# Side-chain substitutions in a minibinder against FecI

The target was the RNA polymerase sigma factor FecI.

Target sequence: MKPLYTSATDSDLFQLLKEGDIAAFEAIYDRYFIRLLNISYKRMENREDALEIVQDVFVRLYTKRALIENNNYLFAYLQTLLKHGMIDRFRQRMVQQKQYAALKEQVQTHTSDTADQQIDGKKLEEKIQYIINSLPEKCKEAFILSRMQYLSHQMIATKMSISVSTVEKHIVKALHVLRKQLKEE

Starting binder: SLAAVRYFERQLRAISRRFARFPDRVGGAVLEGENDDEDDQREFRYLLYTFKELIVGYLRAREAAA

Here is the predicted structure of the unmutated complex.
């Protein structure tokens, strides 16, 4: 029986998070993602940067959960992570601007990774492709159009002759299957 | 497992680009409750849910790689 996380206090969610509870992490995300995103949008000029900073906040929240002190309020802690992420992103942009000027005069070619990384990447990509190919046809088609061709939900719905709501259900189902099949094996 | 981490990183980047191209009026209004367009609100909620699922997948992949 799952705990009732929608009614849990921030203190309860913090403690469950420190224990590695993914459901507690999801509850914190549901509670605070929009609010953090609004703050990030107001302070960042680039919307992709704003989203990546908020993404990094939640990644850092989980990966550093054992270091969280018990006297922190959850949202104040999240705002601290956001502030640090904005500062780090600003510094990275300054460095990239200097490197971009230097790179303008050279053509860069991609070289392959190490053989071990290439072999592991190919095996995982084959597993992912197998999972995708095993999806119901509608789920597979919607997922490929969204993830490989980056079509909007409206364009996918038009192409597949189904409702936007149905497109969304197909993609969510595909992601759930992928997450479960790639988990712990 | 490093390959799994890179897979989820690519998916997060792709969804972030789509999420970032959401119109300012729609994104701001949805976040502040001002947008009446049902299709925009549905797409925004889909992006939020999908983003959460990809972050969770990424985190699980990182733990498996450690």
């Amino acid at each position: 029986m799952k705990p009732l996380y929608t009614s849990a206090t921030d203190s309860d969610l913090f403690q469950l998070l420190k224990e590695g509870d993914i459901a507690a992490f999801e509850a914190i995300y549901d509670r605070y993602f929009i609010r953090l995103l609004n703050i990030s949008y107001k302070r960042m000029e680039n919307r992709e940067d704003a989203l990546e900073i908020v993404q990094d906040v939640f990644v850092r929240l989980y990966t550093k959960r054992a270091l969280i002190e018990n006297n922190n309020y959850l949202f104040a802690y999240l705002q601290t992570l956001l502030k640090h992420g904005m500062i780090d992103r600003f510094r990275q942009r300054m460095v990239q601007q200097k490197q971009y000027a230097a790179l303008k005069e050279q053509v860069q070619t991609h070289t392959s990774d190490t053989a071990d990384q290439q072999i592991d990447g190919k095996k995982l990509e084959e597993k992912i492709q197998y999972i995708i190919n095993s999806l119901p046809e509608k789920c597979k088609e919607a997922f490929i159009l969204s993830r490989m061709q980056y079509l909007s939900h409206q364009m996918i719905a038009t192409k597949m002759s189904i409702s936007v709501s149905t497109v969304e259900k197909h993609i969510v189902k595909a992601l759930h299957v992928l997450r479960k099949q790639l988990k712990e094996e | 497992s490093l390959a799994a981490v890179r897979y989820f990183e690519r998916q997060l980047r792709a969804i972030s680009r789509r999420f970032a191209r959401f119109p300012d009026r729609v994104g701001g209004a949805v976040l502040e409750g001002e947008n009446d367009d049902e299709d925009d609100q549905r797409e925004f909620r889909y992006l939020l849910y999908t983003f959460k699922e990809l972050i969770v997948g990424y985190l699980r992949a990182r733990e498996a790689a450690a």

Every structure and effect on binding here is a prediction, presumably a reasonable guess, and none was measured.

## Round 1: R60K

R60K was predicted to be neutral, so the starting design remained the incumbent. On binder helix 3, R60 touched target I22 and K183, with its positive charge close to those of target R179 and K183. Lysine kept only the I22 contact, perhaps trading some packing for less repulsion.

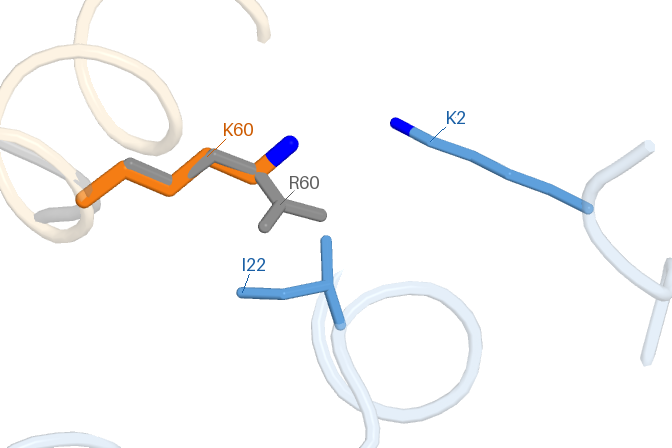
R60K near target K2 and I22, with the old side chain in gray (overlaid on the new pose), the new one in orange and target residues in blue. Throughout, dashed lines are the polar contacts of just the one model drawn; the description keeps to bonds found in a majority of the models.

## Round 2: Y46H and V56E

Together, Y46H and V56E were predicted to be very harmful, and both were dropped. On helix 3, Y46 had rested against target H153, E168, I171 and V172, and V56 against target I22, F25, E26 and R179. The variant could not be placed reliably, so its contacts are unknown. A smaller, more polar ring may have cost packing, and glutamate may have suited neither a greasy patch nor nearby target E26.

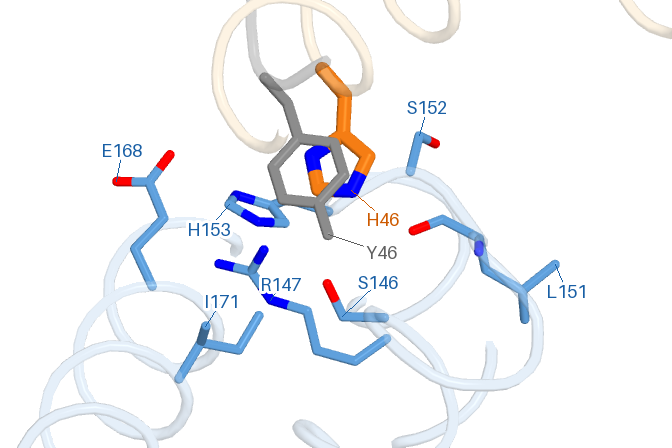
Y46H among target residues including H153, E168 and I171.

## Round 3: S16R

With S16R, the modelled interaction got much stronger, and the variant became the incumbent. The serine, on helix 1, had only grazed target E48, L51 and Q55. Arginine lay against target L51 and E52, formed a salt bridge with E52 and hydrogen-bonded to Q55. Its reach and charge probably outweighed the packing that binder A3, Y7 and Y46 lost as the pose shifted.

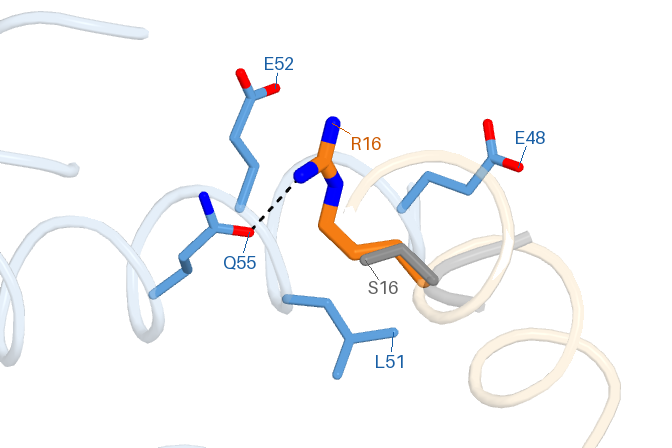
S16R with target E48, L51, E52 and Q55.

## Round 4: L12N and K52Y

The L12N and K52Y variant underperformed badly in silico and was discarded. On helix 1, L12 had leaned on target Q55, which asparagine hardly reached. On helix 3, tyrosine kept K52's contacts with target E26 and Y29 and added F25, but gave up the salt bridge to D30. Binder E63 also lost its hydrogen bond to target Y62. Either substitution, or both, could be responsible.

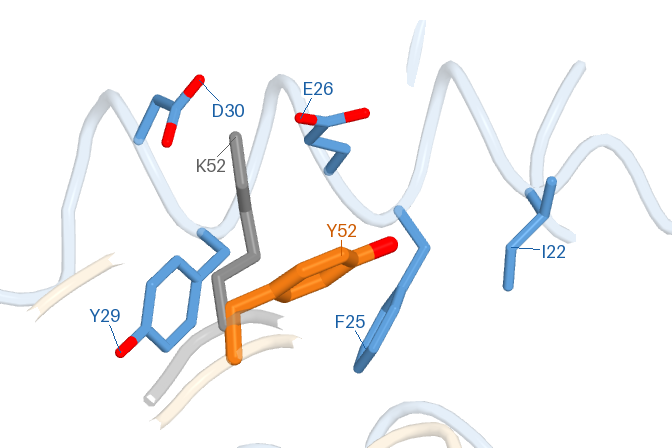
K52Y beside target F25, E26, Y29 and D30.

## Round 5: L48T

L48T was predicted to be harmless, but was not adopted. This helix 3 position kept its backbone hydrogen bond to target Y29 and its packing with Y29 and F33, although the shorter threonine no longer reached I34. That contact appeared dispensable.

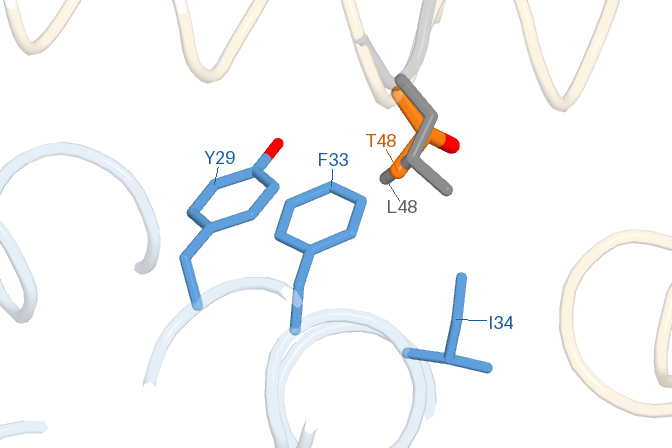
L48T next to target Y29, F33 and I34.

## Round 6: R16K and L48W

Combining R16K with L48W left the modelled interaction about as strong, and the incumbent stayed. Lysine reproduced arginine's contacts, including the salt bridge to target E52 and the hydrogen bond to Q55, suggesting that either long cation can serve. Tryptophan exchanged leucine's contact with target I34 for one with D30, while the backbone bond to Y29 persisted.

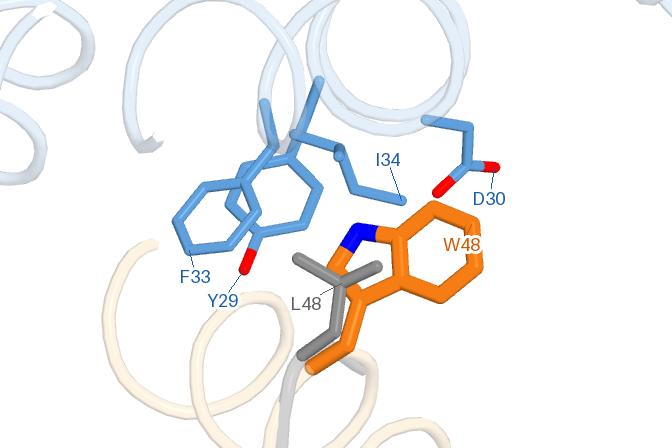
L48W with target Y29, D30, F33 and I34.

## Round 7: V5I and A29S

V5I and A29S were predicted to be neutral as a pair and were not kept. Neither position, on helices 1 and 2 respectively, held a consistent target contact before or after, which probably explains the result.

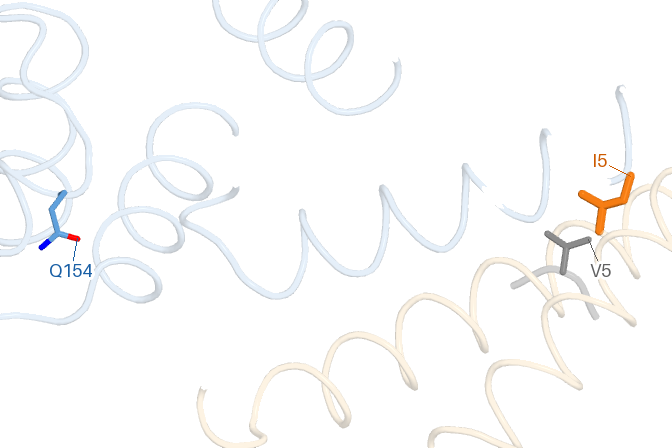
V5I, with target Q154 drawn.

## Round 8: L59M and R60I

L59M with R60I matched the incumbent in silico without replacing it. Methionine, also hydrophobic, occupied leucine's place against target F25, V59 and Y62. Next to it on helix 3, isoleucine touched target K183, where arginine had touched I22. The shifted binder gained packing through A3 and Y7 but lost contacts through F22 and V56, changes that may have cancelled out.

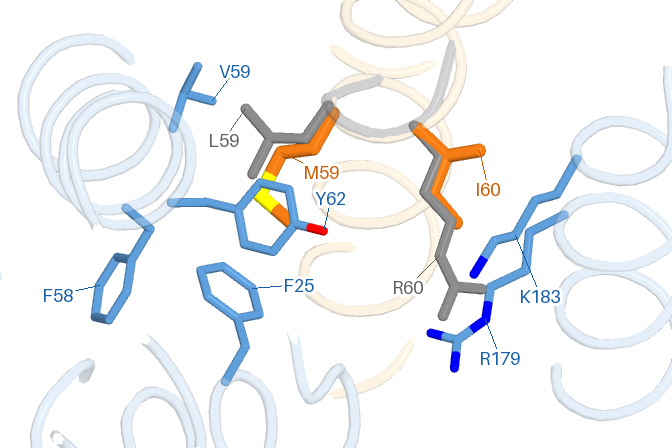
L59M and R60I near target F25, V59, Y62 and K183.

## Round 9: R13H and L59V

The predicted effect of R13H plus L59V was neutral, and neither was retained. On helix 1, R13 had no stable partner, and histidine merely brushed target E48. Valine at binder position 59 still met target V59 and Y62 but fell short of F25. New packing by binder A3 and Y7 may have compensated.

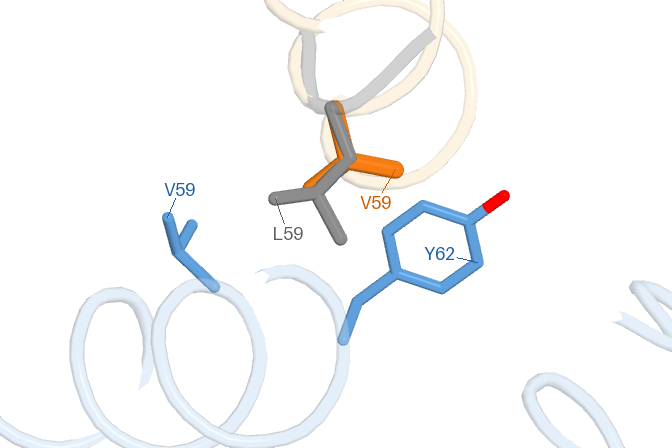
Binder substitution L59V facing target V59 and Y62.

## Round 10: R16M

R16M was predicted to be deleterious, so arginine stayed. Methionine preserved the packing against target L51 and E52, but made neither the salt bridge to E52 nor the hydrogen bond to Q55. Binder R17 also stopped packing against target E48. Length alone therefore seemed insufficient at position 16, where the charged, hydrogen-bonding tip probably mattered.

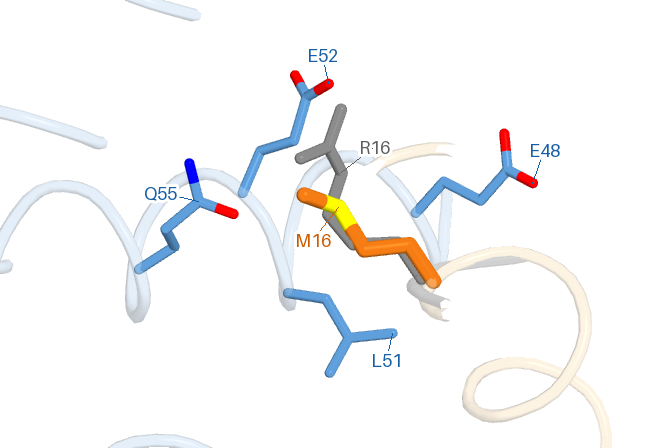
R16M alongside target E48, L51, E52 and Q55.

## Round 11: F51Y

After F51Y, the modelled interaction was essentially unchanged, and the incumbent held. Phenylalanine on helix 3 sat against target F33 and Q55. Tyrosine did too, while also touching target L51 and hydrogen-bonding to its backbone and to Q55. Those bonds may only have repaid the cost of taking a hydroxyl out of water.

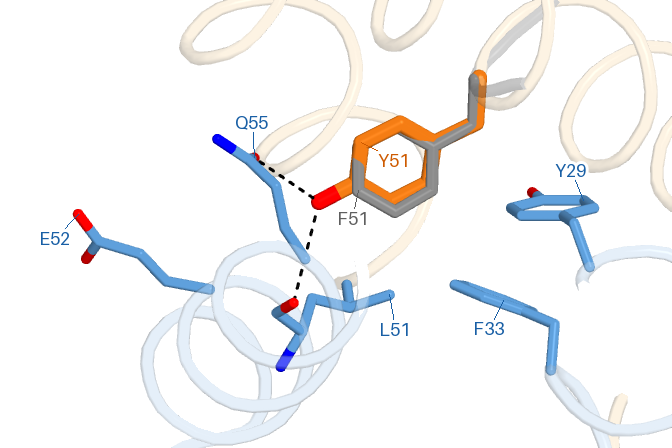
Binder substitution F51Y amid target F33, L51 and Q55.

## Round 12: E9Q and L48Y

E9Q and L48Y were jointly predicted to be harmless and were left out. Position 9, on helix 1, made no lasting target contact with either side chain. Tyrosine retained leucine's contacts and added packing and a hydrogen bond with target D30, while binder Y7 and F8 gained packing too. The contacts do not explain why no benefit followed.

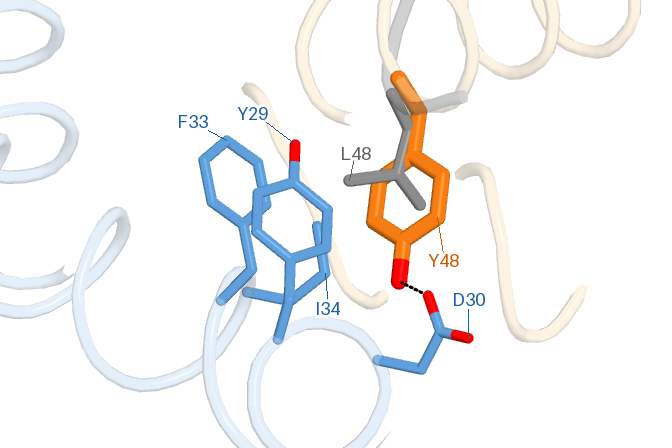
L48Y beside target Y29, D30, F33 and I34.

## Round 13: R17P

In silico, R17P performed on a par with the incumbent, which stayed. Proline still touched target E48 but lost arginine's salt bridge to it, and binder A20 lost its backbone hydrogen bond to target R47. Proline usually strains a helix, so this tolerance is surprising. Added packing by A3 and Y7, earlier in binder helix 1, may have offset the losses.

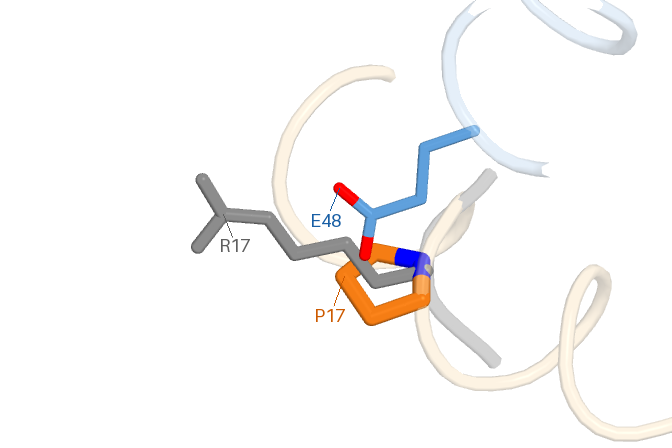
R17P next to target E48.

## Round 14: P23L and Y49E

P23L together with Y49E was predicted to be highly beneficial, and both joined S16R in the new incumbent. At the end of helix 1, proline had only skimmed target R47, whereas leucine settled against target Y41. On helix 3, Y49 had touched target V172 and H176 in the starting design but by now lacked a steady partner. Glutamate there sat near target D30, a pairing of like charges that would normally be unfavorable.

As the pose shifted, binder helix 2 engaged further: G28 made a backbone hydrogen bond to target Y41, and L31 gained packing with target L37 and N38. Backbone bonds from binder A20 and F22 to target R47 were lost. The closer fit around target Y41 is a plausible cause of the gain, but neither substitution was tested alone.

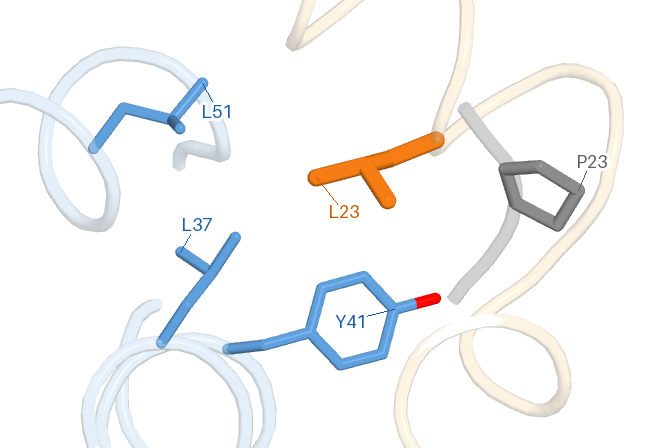
P23L with target L37, Y41 and L51.

## Round 15: A4G and F8W

With A4G and F8W, the modelled interaction got weaker, and the pair was rejected. Position 4 scarcely reached target L124 in either form. Tryptophan kept phenylalanine's contacts with target R179 and L182 and added L178, so the contacts do not account for the decline. Glycine may have destabilized helix 1, or the larger ring may have fitted awkwardly.

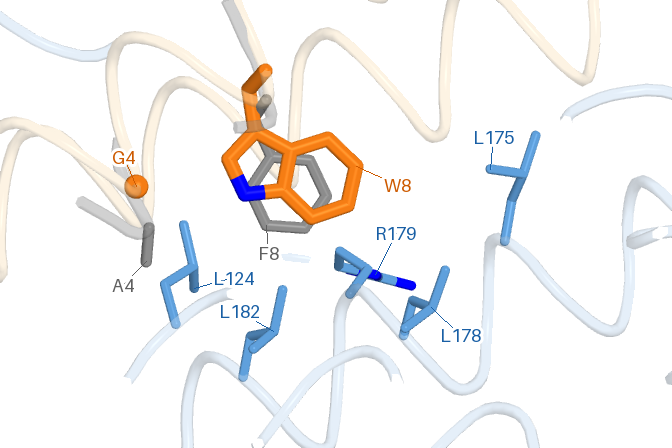
F8W and A4G near target L124, L178, R179 and L182.

## Round 16: R42E

R42E was predicted to be neutral and was not carried forward. Arginine on helix 3 had lain against target V164 and E168. Glutamate instead touched target S165 and hydrogen-bonded to its backbone, possibly balancing repulsion from nearby E168.

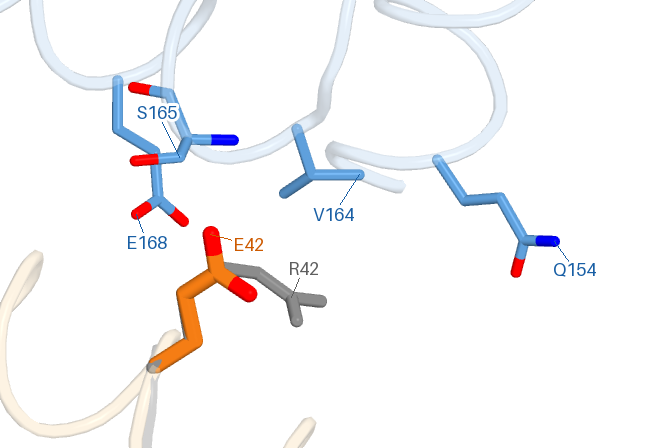
R42E beside target V164, S165 and E168.

## Round 17: E32D and R62L

E32D and R62L made little difference in silico, leaving the incumbent in place. On helix 2, the shorter aspartate preserved glutamate's hydrogen bond to target N38 and salt bridge to K42. On helix 3, R62 had only glancing contact with target V59 and T63, and leucine held no steady contact, so there was probably little to lose.

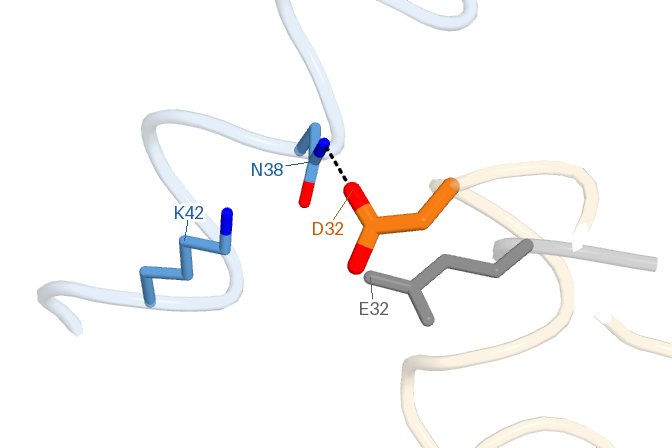
E32D with target N38 and K42.

## The overall best: S16R, P23L and Y49E

The round 14 variant ranked highest in the series and far outperformed the starting design in silico.

Final binder: SLAAVRYFERQLRAIRRRFARFLDRVGGAVLEGENDDEDDQREFRYLLETFKELIVGYLRAREAAA

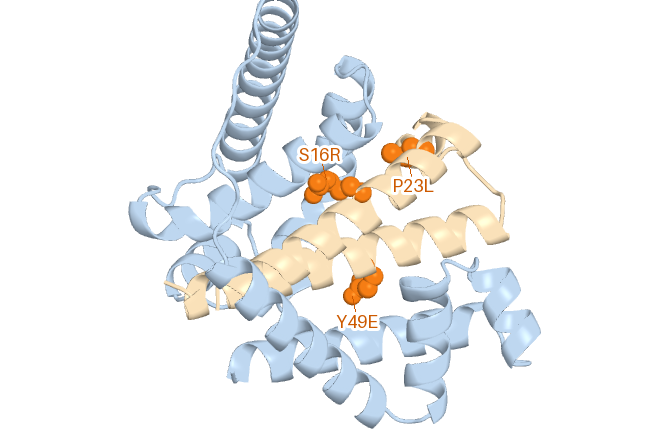
The final complex, with the target in pale blue, the binder in pale orange and the side chains changed from the start as orange spheres.

## What FecI wants from a binder

The clearest predicted preference was for a long, positively charged side chain at binder position 16, reaching target E52 and Q55. Arginine outranked serine and methionine, and lysine kept pace when paired with L48W. The predictions also favored L23 and E49 together, in a pose that gathered binder L23, G28 and L31 around target Y41. Nearby, either acid at position 32 paired with target K42.

Helix 3 carried much of the remaining modelled interface. The favored design had aromatic rings at positions 46 and 51, a lysine at 52 opposite target D30, and hydrophobic side chains at 55, 56 and 59 around target F25. Positions 42, 48 and 60 accepted varied chemistry, and 59 accepted other hydrophobic residues, with no predicted gain.

The predictions argue against removing the charge at position 16, and against the pairs Y46H with V56E, L12N with K52Y, and A4G with F8W, although blame within each pair is unresolved. They also give little reason to enlarge a side chain merely for more contacts, since variants that did so at positions 8, 48 and 51 ranked no higher.